Client: This site on a bacterial cytoplasmic protein mixes aromatic side chains, charges of both signs and exposed backbone. How does a small binder cover the greasy parts while satisfying the polar ones?

The target sequence: MKSTYLPYSGREGEIKNKVLFERCVTGTLCRWHEYGNKDYHAKYVGEIENGKPYGQGKLTFPNGNKYEGEWKDGKYDGQGTITFSNGDKLVGEYKDGKPWNVKGYDKNENITNKVVNGKKIKN

The starting minibinder: QELVEVEDMTLDQMEEFAKNLIKYLLDMIRGGEGFDAQELLRYFNIAYIALRMLKKMKEDPEAAKKLIKKVKKDIRILLAFESGEDPDIDDDQ

Consultant: All structures and binding effects here are computed, not measured. Substitutions are always in the binder, and the residues they contact are the target's. Each mutant is built on and compared with the reference, the best design so far, and its substitutions are kept only if it becomes the new reference.

Client: Binder Asn45, in helix 2, hydrogen-bonds to the target's Tyr40 backbone and touches Phe61 and Pro62. Is Asn45Asp a weaker or stronger partner?

Consultant: Apparently neither, in the prediction. Aspartate loses the hydrogen bond but keeps both other contacts, suggesting that the bond is dispensable.

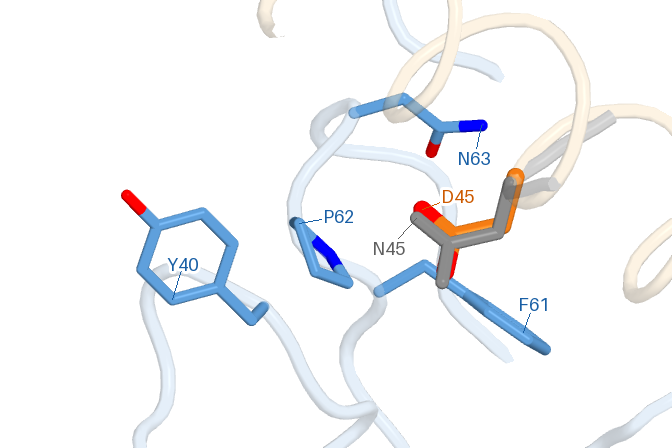
Asn45Asp beside target Tyr40, Phe61 and Pro62, with the old side chain gray, the new one orange and target residues blue. Each close-up shows one of several predicted models, with close polar atoms joined by dashes; the description keeps to bonds found in a majority of the models.

Client: Is Ala37Val + Gln38Met + Leu78Asp a downgrade? In helix 2, Ala37 touches Pro99, Gln38 hydrogen-bonds to the Gly74 and Tyr76 backbone, and both make backbone bonds with Gly97. Leu78, in helix 3, lies against Cys24, Val25, Leu29 and Arg31.

Consultant: No, a predicted lateral move. Those hydrogen bonds vanish, but Val37 reaches Tyr76, Ile82 and Tyr94, Met38 stays against Lys75 and Tyr76, and Asp78 pairs with Arg23 and Arg31. Gains and losses may cancel.

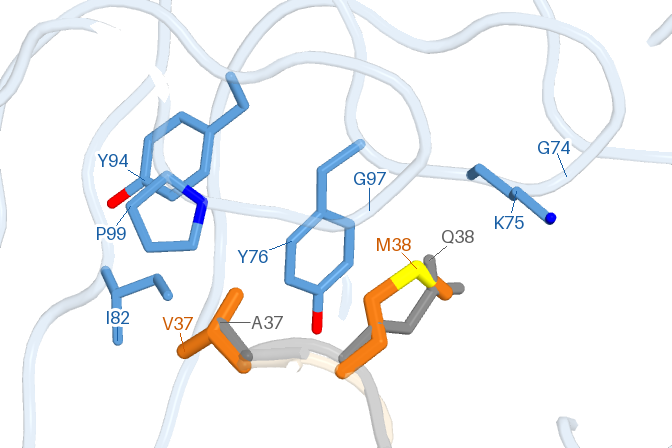
Gln38Met and Ala37Val near target Lys75, Tyr76, Gly97 and Pro99.

Client: Arg30, in helix 1, forms a salt bridge with Asp88, and Ala37 meets Gly97 and Pro99. Would Arg30Lys + Ala37Ser be an upgrade?

Consultant: Yes, a predicted upgrade, and the new reference. Lys30 keeps the bridge, lays its chain against Phe84 and adds a backbone bond to Asn113. Ser37 leaves Pro99 but holds Gly97. Lysine's fit may help, though neither substitution is isolated.

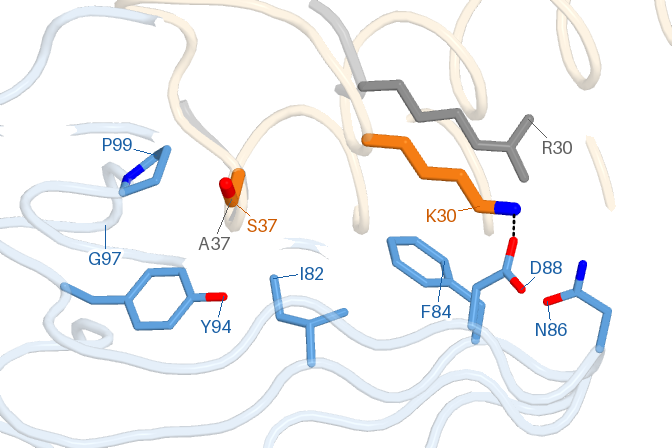
Ala37Ser and Arg30Lys near target Phe84, Asp88, Gly97 and Pro99.

Client: Leu26, in helix 1, rests on Phe84, while Phe35, in the following loop, only grazes Lys98 and Pro99. Does Leu26Ser + Phe35Leu damage the interface?

Consultant: No, predicted binding holds. Ser26 hardly reaches Phe84, and Leu35 stays marginal. Both positions seem peripheral.

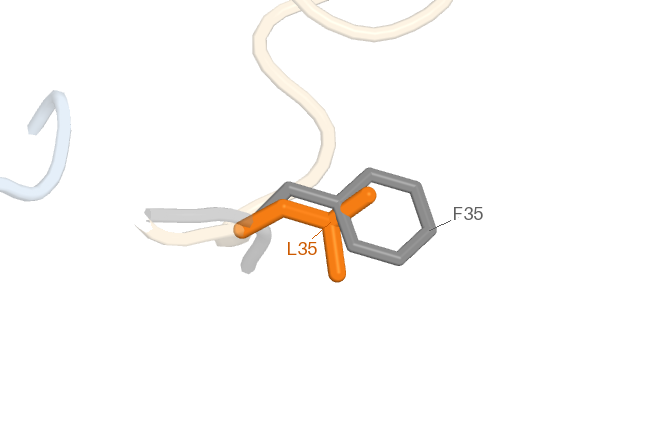
Phe35Leu, with no target residue close enough to be drawn.

Client: Loop residue Glu33 touches Lys120, Ser37 bonds to Gly97, and Gln38 grips the backbone around Lys75. Tell me what Glu33Asp + Ser37Met + Gln38Arg does to affinity.

Consultant: It lowers predicted affinity sharply. Asp33 falls out of contact, Met37 adds contacts with Tyr76, Ile82 and Pro99, and Arg38 forfeits glutamine's hydrogen bonds while placing positive charge beside Lys75. Since the Met38 mutant tolerates losing those bonds, repulsion is a plausible contributor.

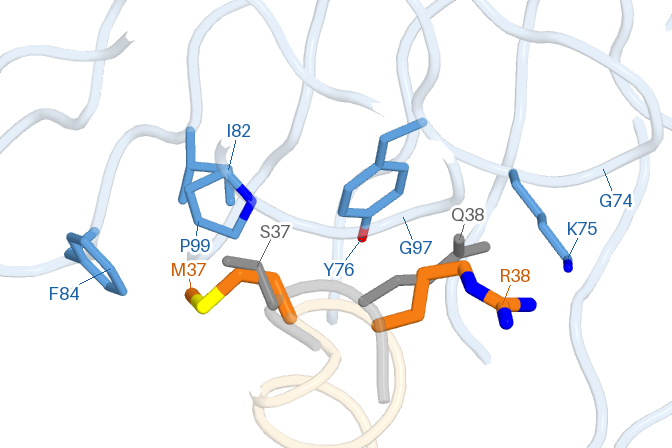
Gln38Arg and Ser37Met near target Lys75, Tyr76, Ile82 and Gly97.

Client: Is Glu33Lys + Asp36Ile + Arg42Glu a weaker or stronger partner? Glu33 meets Lys120, and loop residue Asp36 meets Gly97 and Lys98. Arg42, in helix 2, bridges to Glu22, bonds to the Gly27 backbone and touches Cys24 and Cys30.

Consultant: Much weaker, the prediction suggests, and the binder shifts position. Lys33 disengages, Ile36 moves onto Phe84 and Leu90, and Glu42 faces Glu22. Turning a salt bridge into repulsion probably costs, though the other changes may too.

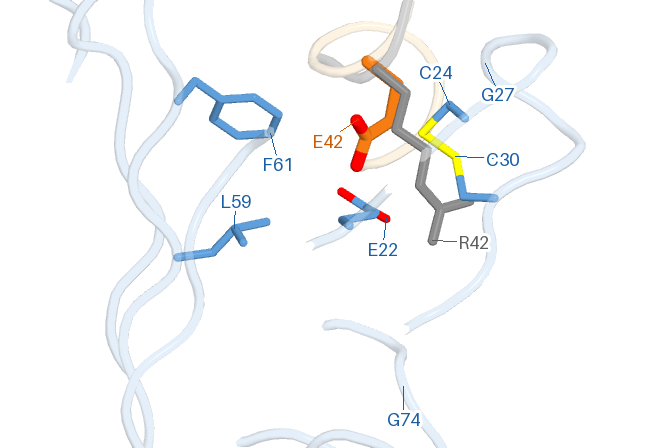
Arg42Glu near target Glu22, Cys24, Gly27 and Cys30.

Client: Should Asp36Ser alone, at that contact with Gly97 and Lys98, count as a downgrade?

Consultant: No, a predicted upgrade, and it becomes the reference. Serine hydrogen-bonds to the Gly97 backbone, which a small neutral hydroxyl may approach more easily than a carboxylate. Elsewhere, binder Tyr43 bonds to Gly27, Met53 reaches Tyr40, and Ile77 reaches Val25.

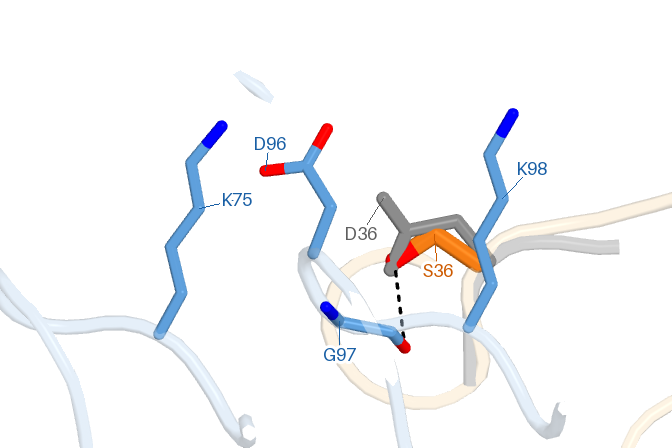
Asp36Ser near target Gly97 and Lys98.

Client: Leu26 sits against Phe84, and Ile89, in the binder's tail, against Val25 and Leu29. Would Leu26Lys + Ile89Val be an upgrade?

Consultant: No, a predicted downgrade. Lys26 keeps Phe84 and adds a hydrogen bond to Asn86 and a bridge to Asp88, yet Val89 disengages, as do binder Met53 and Ile77. The new polar links may come at the expense of fit elsewhere.

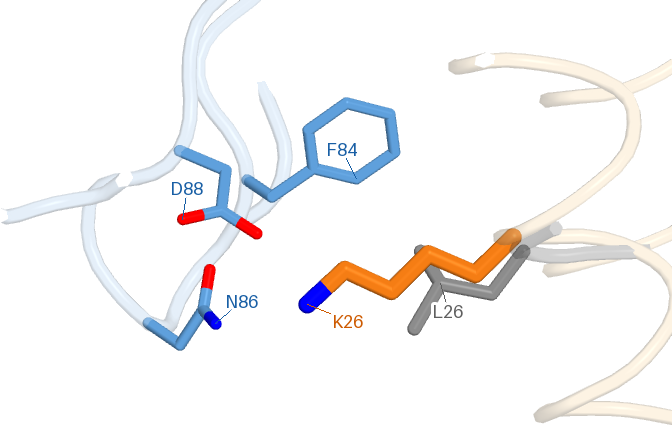
Leu26Lys near target Phe84, Asn86 and Asp88.

Client: Glu33 touches Lys120, and Phe44, in helix 2, touches Asn63. Does Glu33Tyr + Phe44Gln damage the interface?

Consultant: Yes, predicted binding suffers badly. Tyr33 spreads over Gly118, Lys119 and Lys120, and Gln44 hydrogen-bonds to Asn65, so the new contacts hardly explain it. Losing an acid near lysines, or an aromatic that supports the binder's fold, might matter.

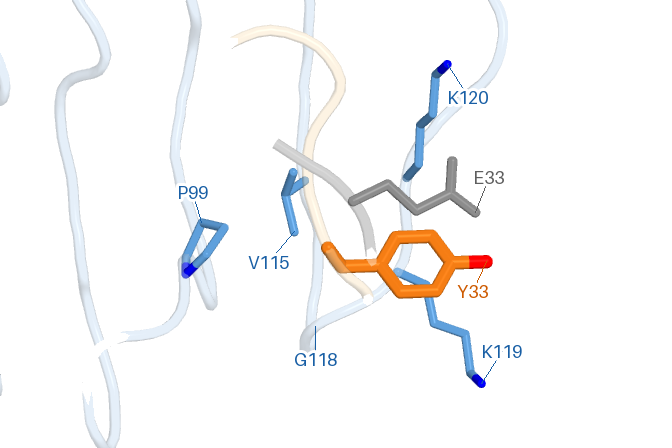
Glu33Tyr near target Gly118, Lys119 and Lys120.

Client: Ile29, in helix 1, rests on Phe84. Leu41, in helix 2, nestles among Phe61, Asn65, Tyr76 and Ile82. What does Ile29Ser + Leu41Glu do to affinity?

Consultant: Predicted affinity falls steeply. Ser29 loses its hold, Glu41 retains only Phe61, and binder Ser36 and Arg42 lose their bonds to target backbone. This largely greasy patch probably welcomes neither a buried charge nor less hydrocarbon cover.

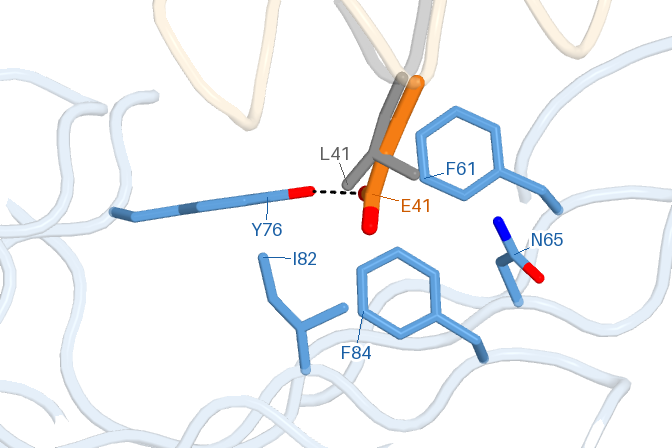
Leu41Glu near target Phe61, Asn65, Tyr76 and Ile82.

Client: Tyr48, in helix 2, lies over Pro62 and Asn63. Is Tyr48Asn a weaker or stronger partner?

Consultant: Far weaker, by prediction. Asparagine only brushes Asn63, and binder Tyr43, Ile49 and Met53 lose contacts too. A broad ring against proline likely steadies this stretch of helix, which a short amide cannot do.

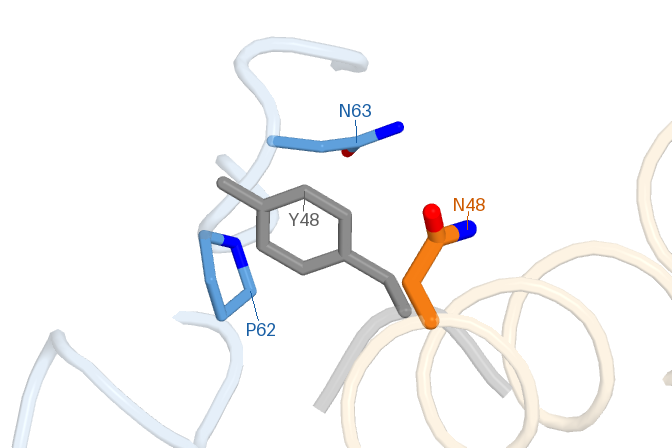
Tyr48Asn beside target Pro62 and Asn63.

Client: Gly31, ending helix 1, skims Asn113, Val115 and Lys120. Met53, in helix 2, touches Tyr40, and Glu62, in helix 3, has no lasting partner. Is Gly31Asn + Met53Leu + Glu62Lys a downgrade?

Consultant: Yes, a predicted downgrade. Asn31 gains a backbone bond to Lys120, but Leu53 misses Tyr40, Lys62 stays unengaged, and binder Ile77 leaves Val25. The lost nonpolar contacts may outweigh the gain.

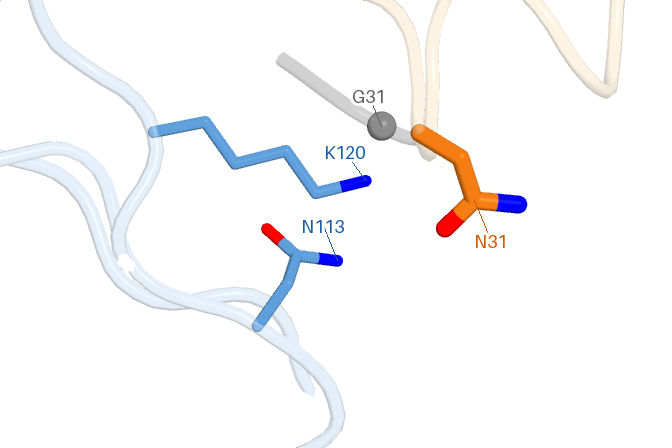
Gly31Asn near target Asn113 and Lys120.

Client: Glu39, in helix 2, lies along Gly27 and Thr28, while Lys73, in helix 3, is unengaged. Would Glu39Val + Lys73Asp be an upgrade?

Consultant: No, a predicted downgrade. Val39 keeps both contacts and Asp73 makes none, but binder Met53 and Ile77 lose theirs. The effect looks indirect, and its cause is unclear.

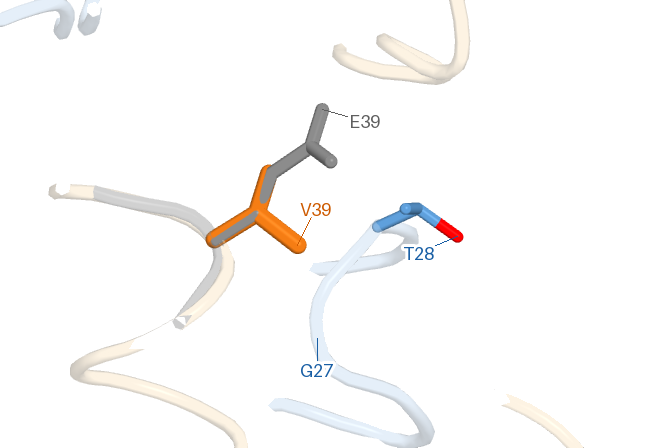
Glu39Val beside target Gly27 and Thr28.

Client: Arg52, in helix 2, bonds to the Asp39 backbone. Ile77, in helix 3, touches Val25 and Thr26, and Asp92, in the tail, is free. Does Arg52Phe + Ile77Leu + Asp92Phe damage the interface?

Consultant: Yes, predicted binding suffers greatly. None of the new side chains holds the target, and binder Met53 leaves Tyr40. Helix 3 seems to settle differently, while the phenylalanines add greasy surface without finding partners.

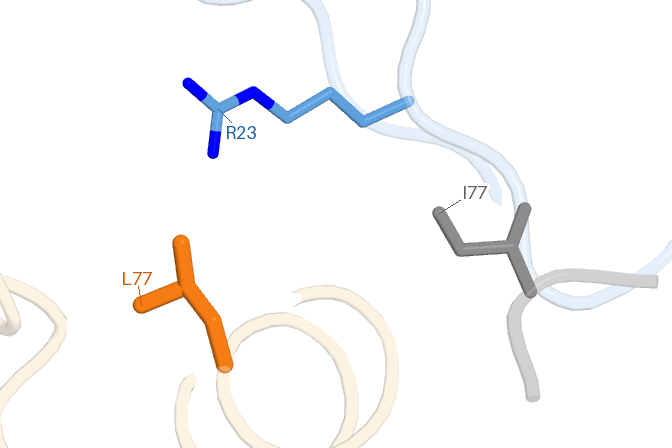
Ile77Leu near target Arg23, with the old binder laid onto the new pose.

Client: Tell me what Ile89Val alone does to affinity, given isoleucine's contacts with Val25 and Leu29.

Consultant: It leaves predicted affinity about unchanged. Valine keeps Val25, and Leu29 seems expendable. That points to Leu26Lys, alone or in combination, as the trouble in the earlier pair.

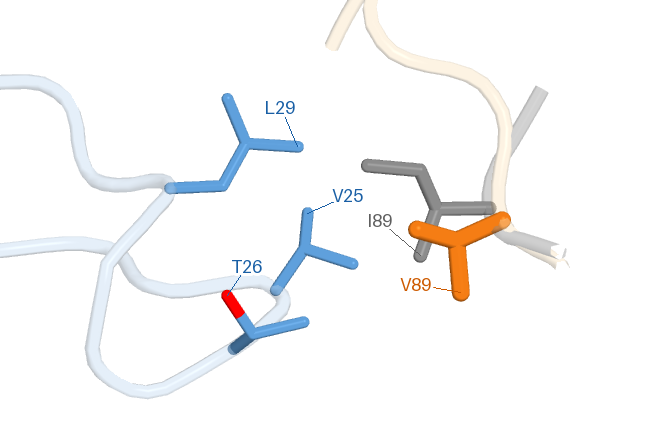
Ile89Val near target Val25, Thr26 and Leu29.

Client: Gly31 skims Asn113 and Lys120, Ile46 in helix 2 touches Thr26, and Arg52 bonds to Asp39. Is Gly31Asn + Ile46Lys + Arg52Lys a weaker or stronger partner?

Consultant: Stronger, the prediction indicates, making it the reference. Asn31 hydrogen-bonds to Asn113 and, through its backbone, to Lys120. Lys46 reaches the Val25 backbone, while Lys52 lets go of Asp39, so that bond appears inessential. The new bonds plausibly help, but Asn31 also occurs in a poorer mutant, and no substitution earns sole credit.

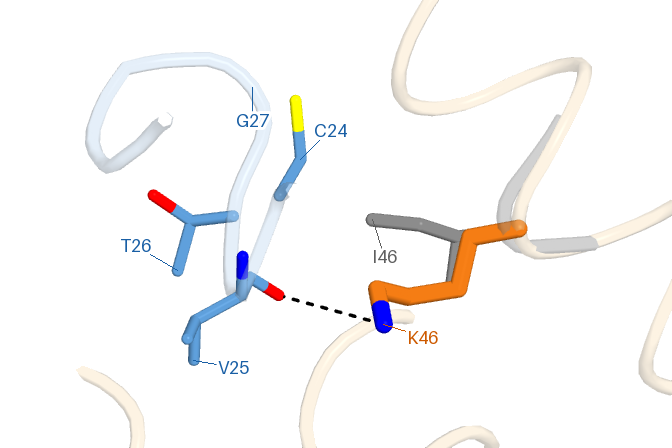
Ile46Lys near target Val25 and Thr26.

Client: Glu39 still lies along Gly27 and Thr28. Is Glu39Thr a downgrade?

Consultant: No, essentially a lateral move in the prediction. Threonine keeps only Gly27, so neither the charge nor the Thr28 contact seems necessary.

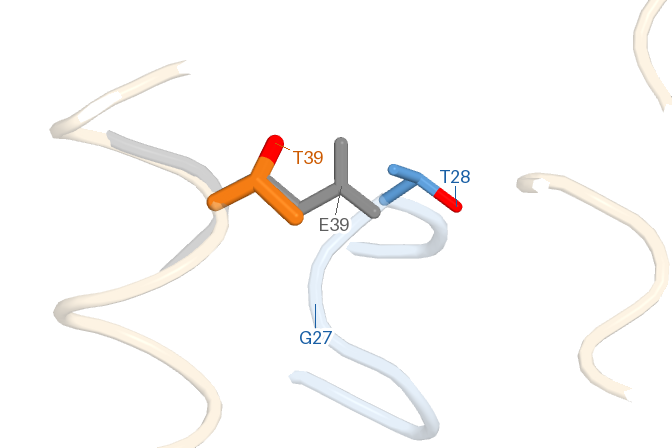
Glu39Thr beside target Gly27 and Thr28.

Client: Gln38 bonds to the Gly74, Tyr76 and Gly97 backbone, and Arg42 to Glu22 and Gly27. Would Gln38Glu + Arg42Lys be an upgrade?

Consultant: No, a large predicted downgrade. Glu38 cannot donate glutamine's side-chain hydrogen bonds and sits near negative Glu22. Lys42 keeps the salt bridge but loses Cys24 and Gly27, and binder Lys46 releases Val25. Similar shape or charge is apparently not enough here, though the two effects cannot be separated.

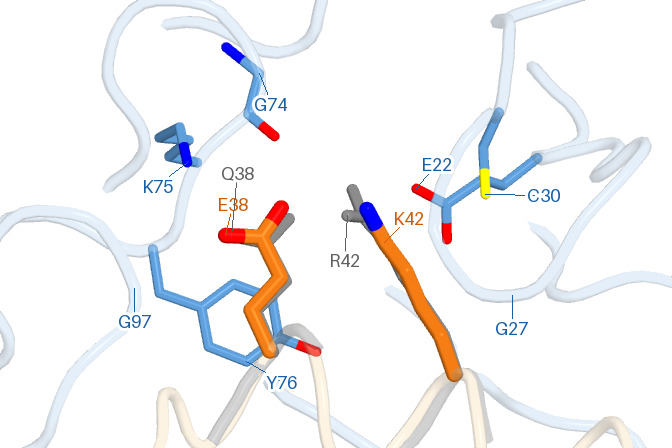
Arg42Lys and Gln38Glu near target Glu22, Gly27, Gly74 and Tyr76.

Client: Which design comes out best?

Consultant: The one carrying Arg30Lys + Gly31Asn + Asp36Ser + Ala37Ser + Ile46Lys + Arg52Lys. It is predicted to bind far better than the start, with a confidently modelled interface.

Its sequence: QELVEVEDMTLDQMEEFAKNLIKYLLDMIKNGEGFSSQELLRYFNKAYIALKMLKKMKEDPEAAKKLIKKVKKDIRILLAFESGEDPDIDDDQ

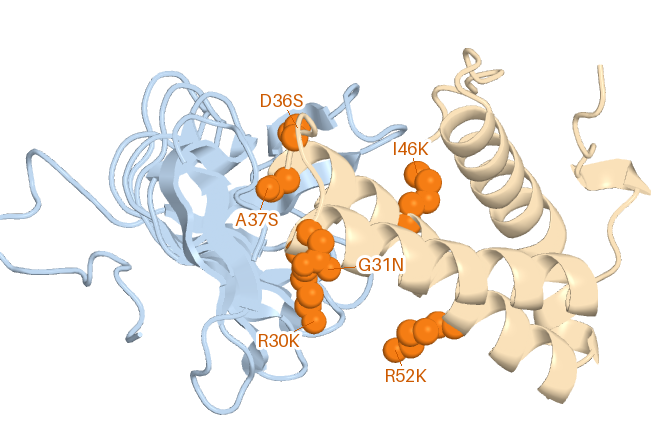
The final complex, with the target pale blue, the binder pale orange and side chains that differ from the start as orange spheres.

Client: So what does this target want?

Consultant: The predictions favor an interface centred on helix 2, with nonpolar cover from binder Leu41 among target Phe61, Tyr76 and Ile82, Tyr48 over Pro62, and Ile29 on Phe84. Binder Met53 on Tyr40 and Ile77 on Val25 appear to support the edges.

Around that core, they favor hydrogen bonds to exposed target backbone: a small hydroxyl at binder position 36, neutral glutamine at 38, and arginine at 42, which also pairs with Glu22. Binder Lys30, Asn31 and Lys46 suit their polar surroundings. The clearest single-substitution evidence is for Ser36 and Tyr48; the rest is inferred from combinations and contacts.

The predictions argue against shrinking Tyr48 to a small amide and, less certainly, against charge at binder positions 38 or 41, lysine at 26, and replacing Arg42 or Glu33. Binder positions 35, 39, 45 and 89 seem to tolerate modest changes.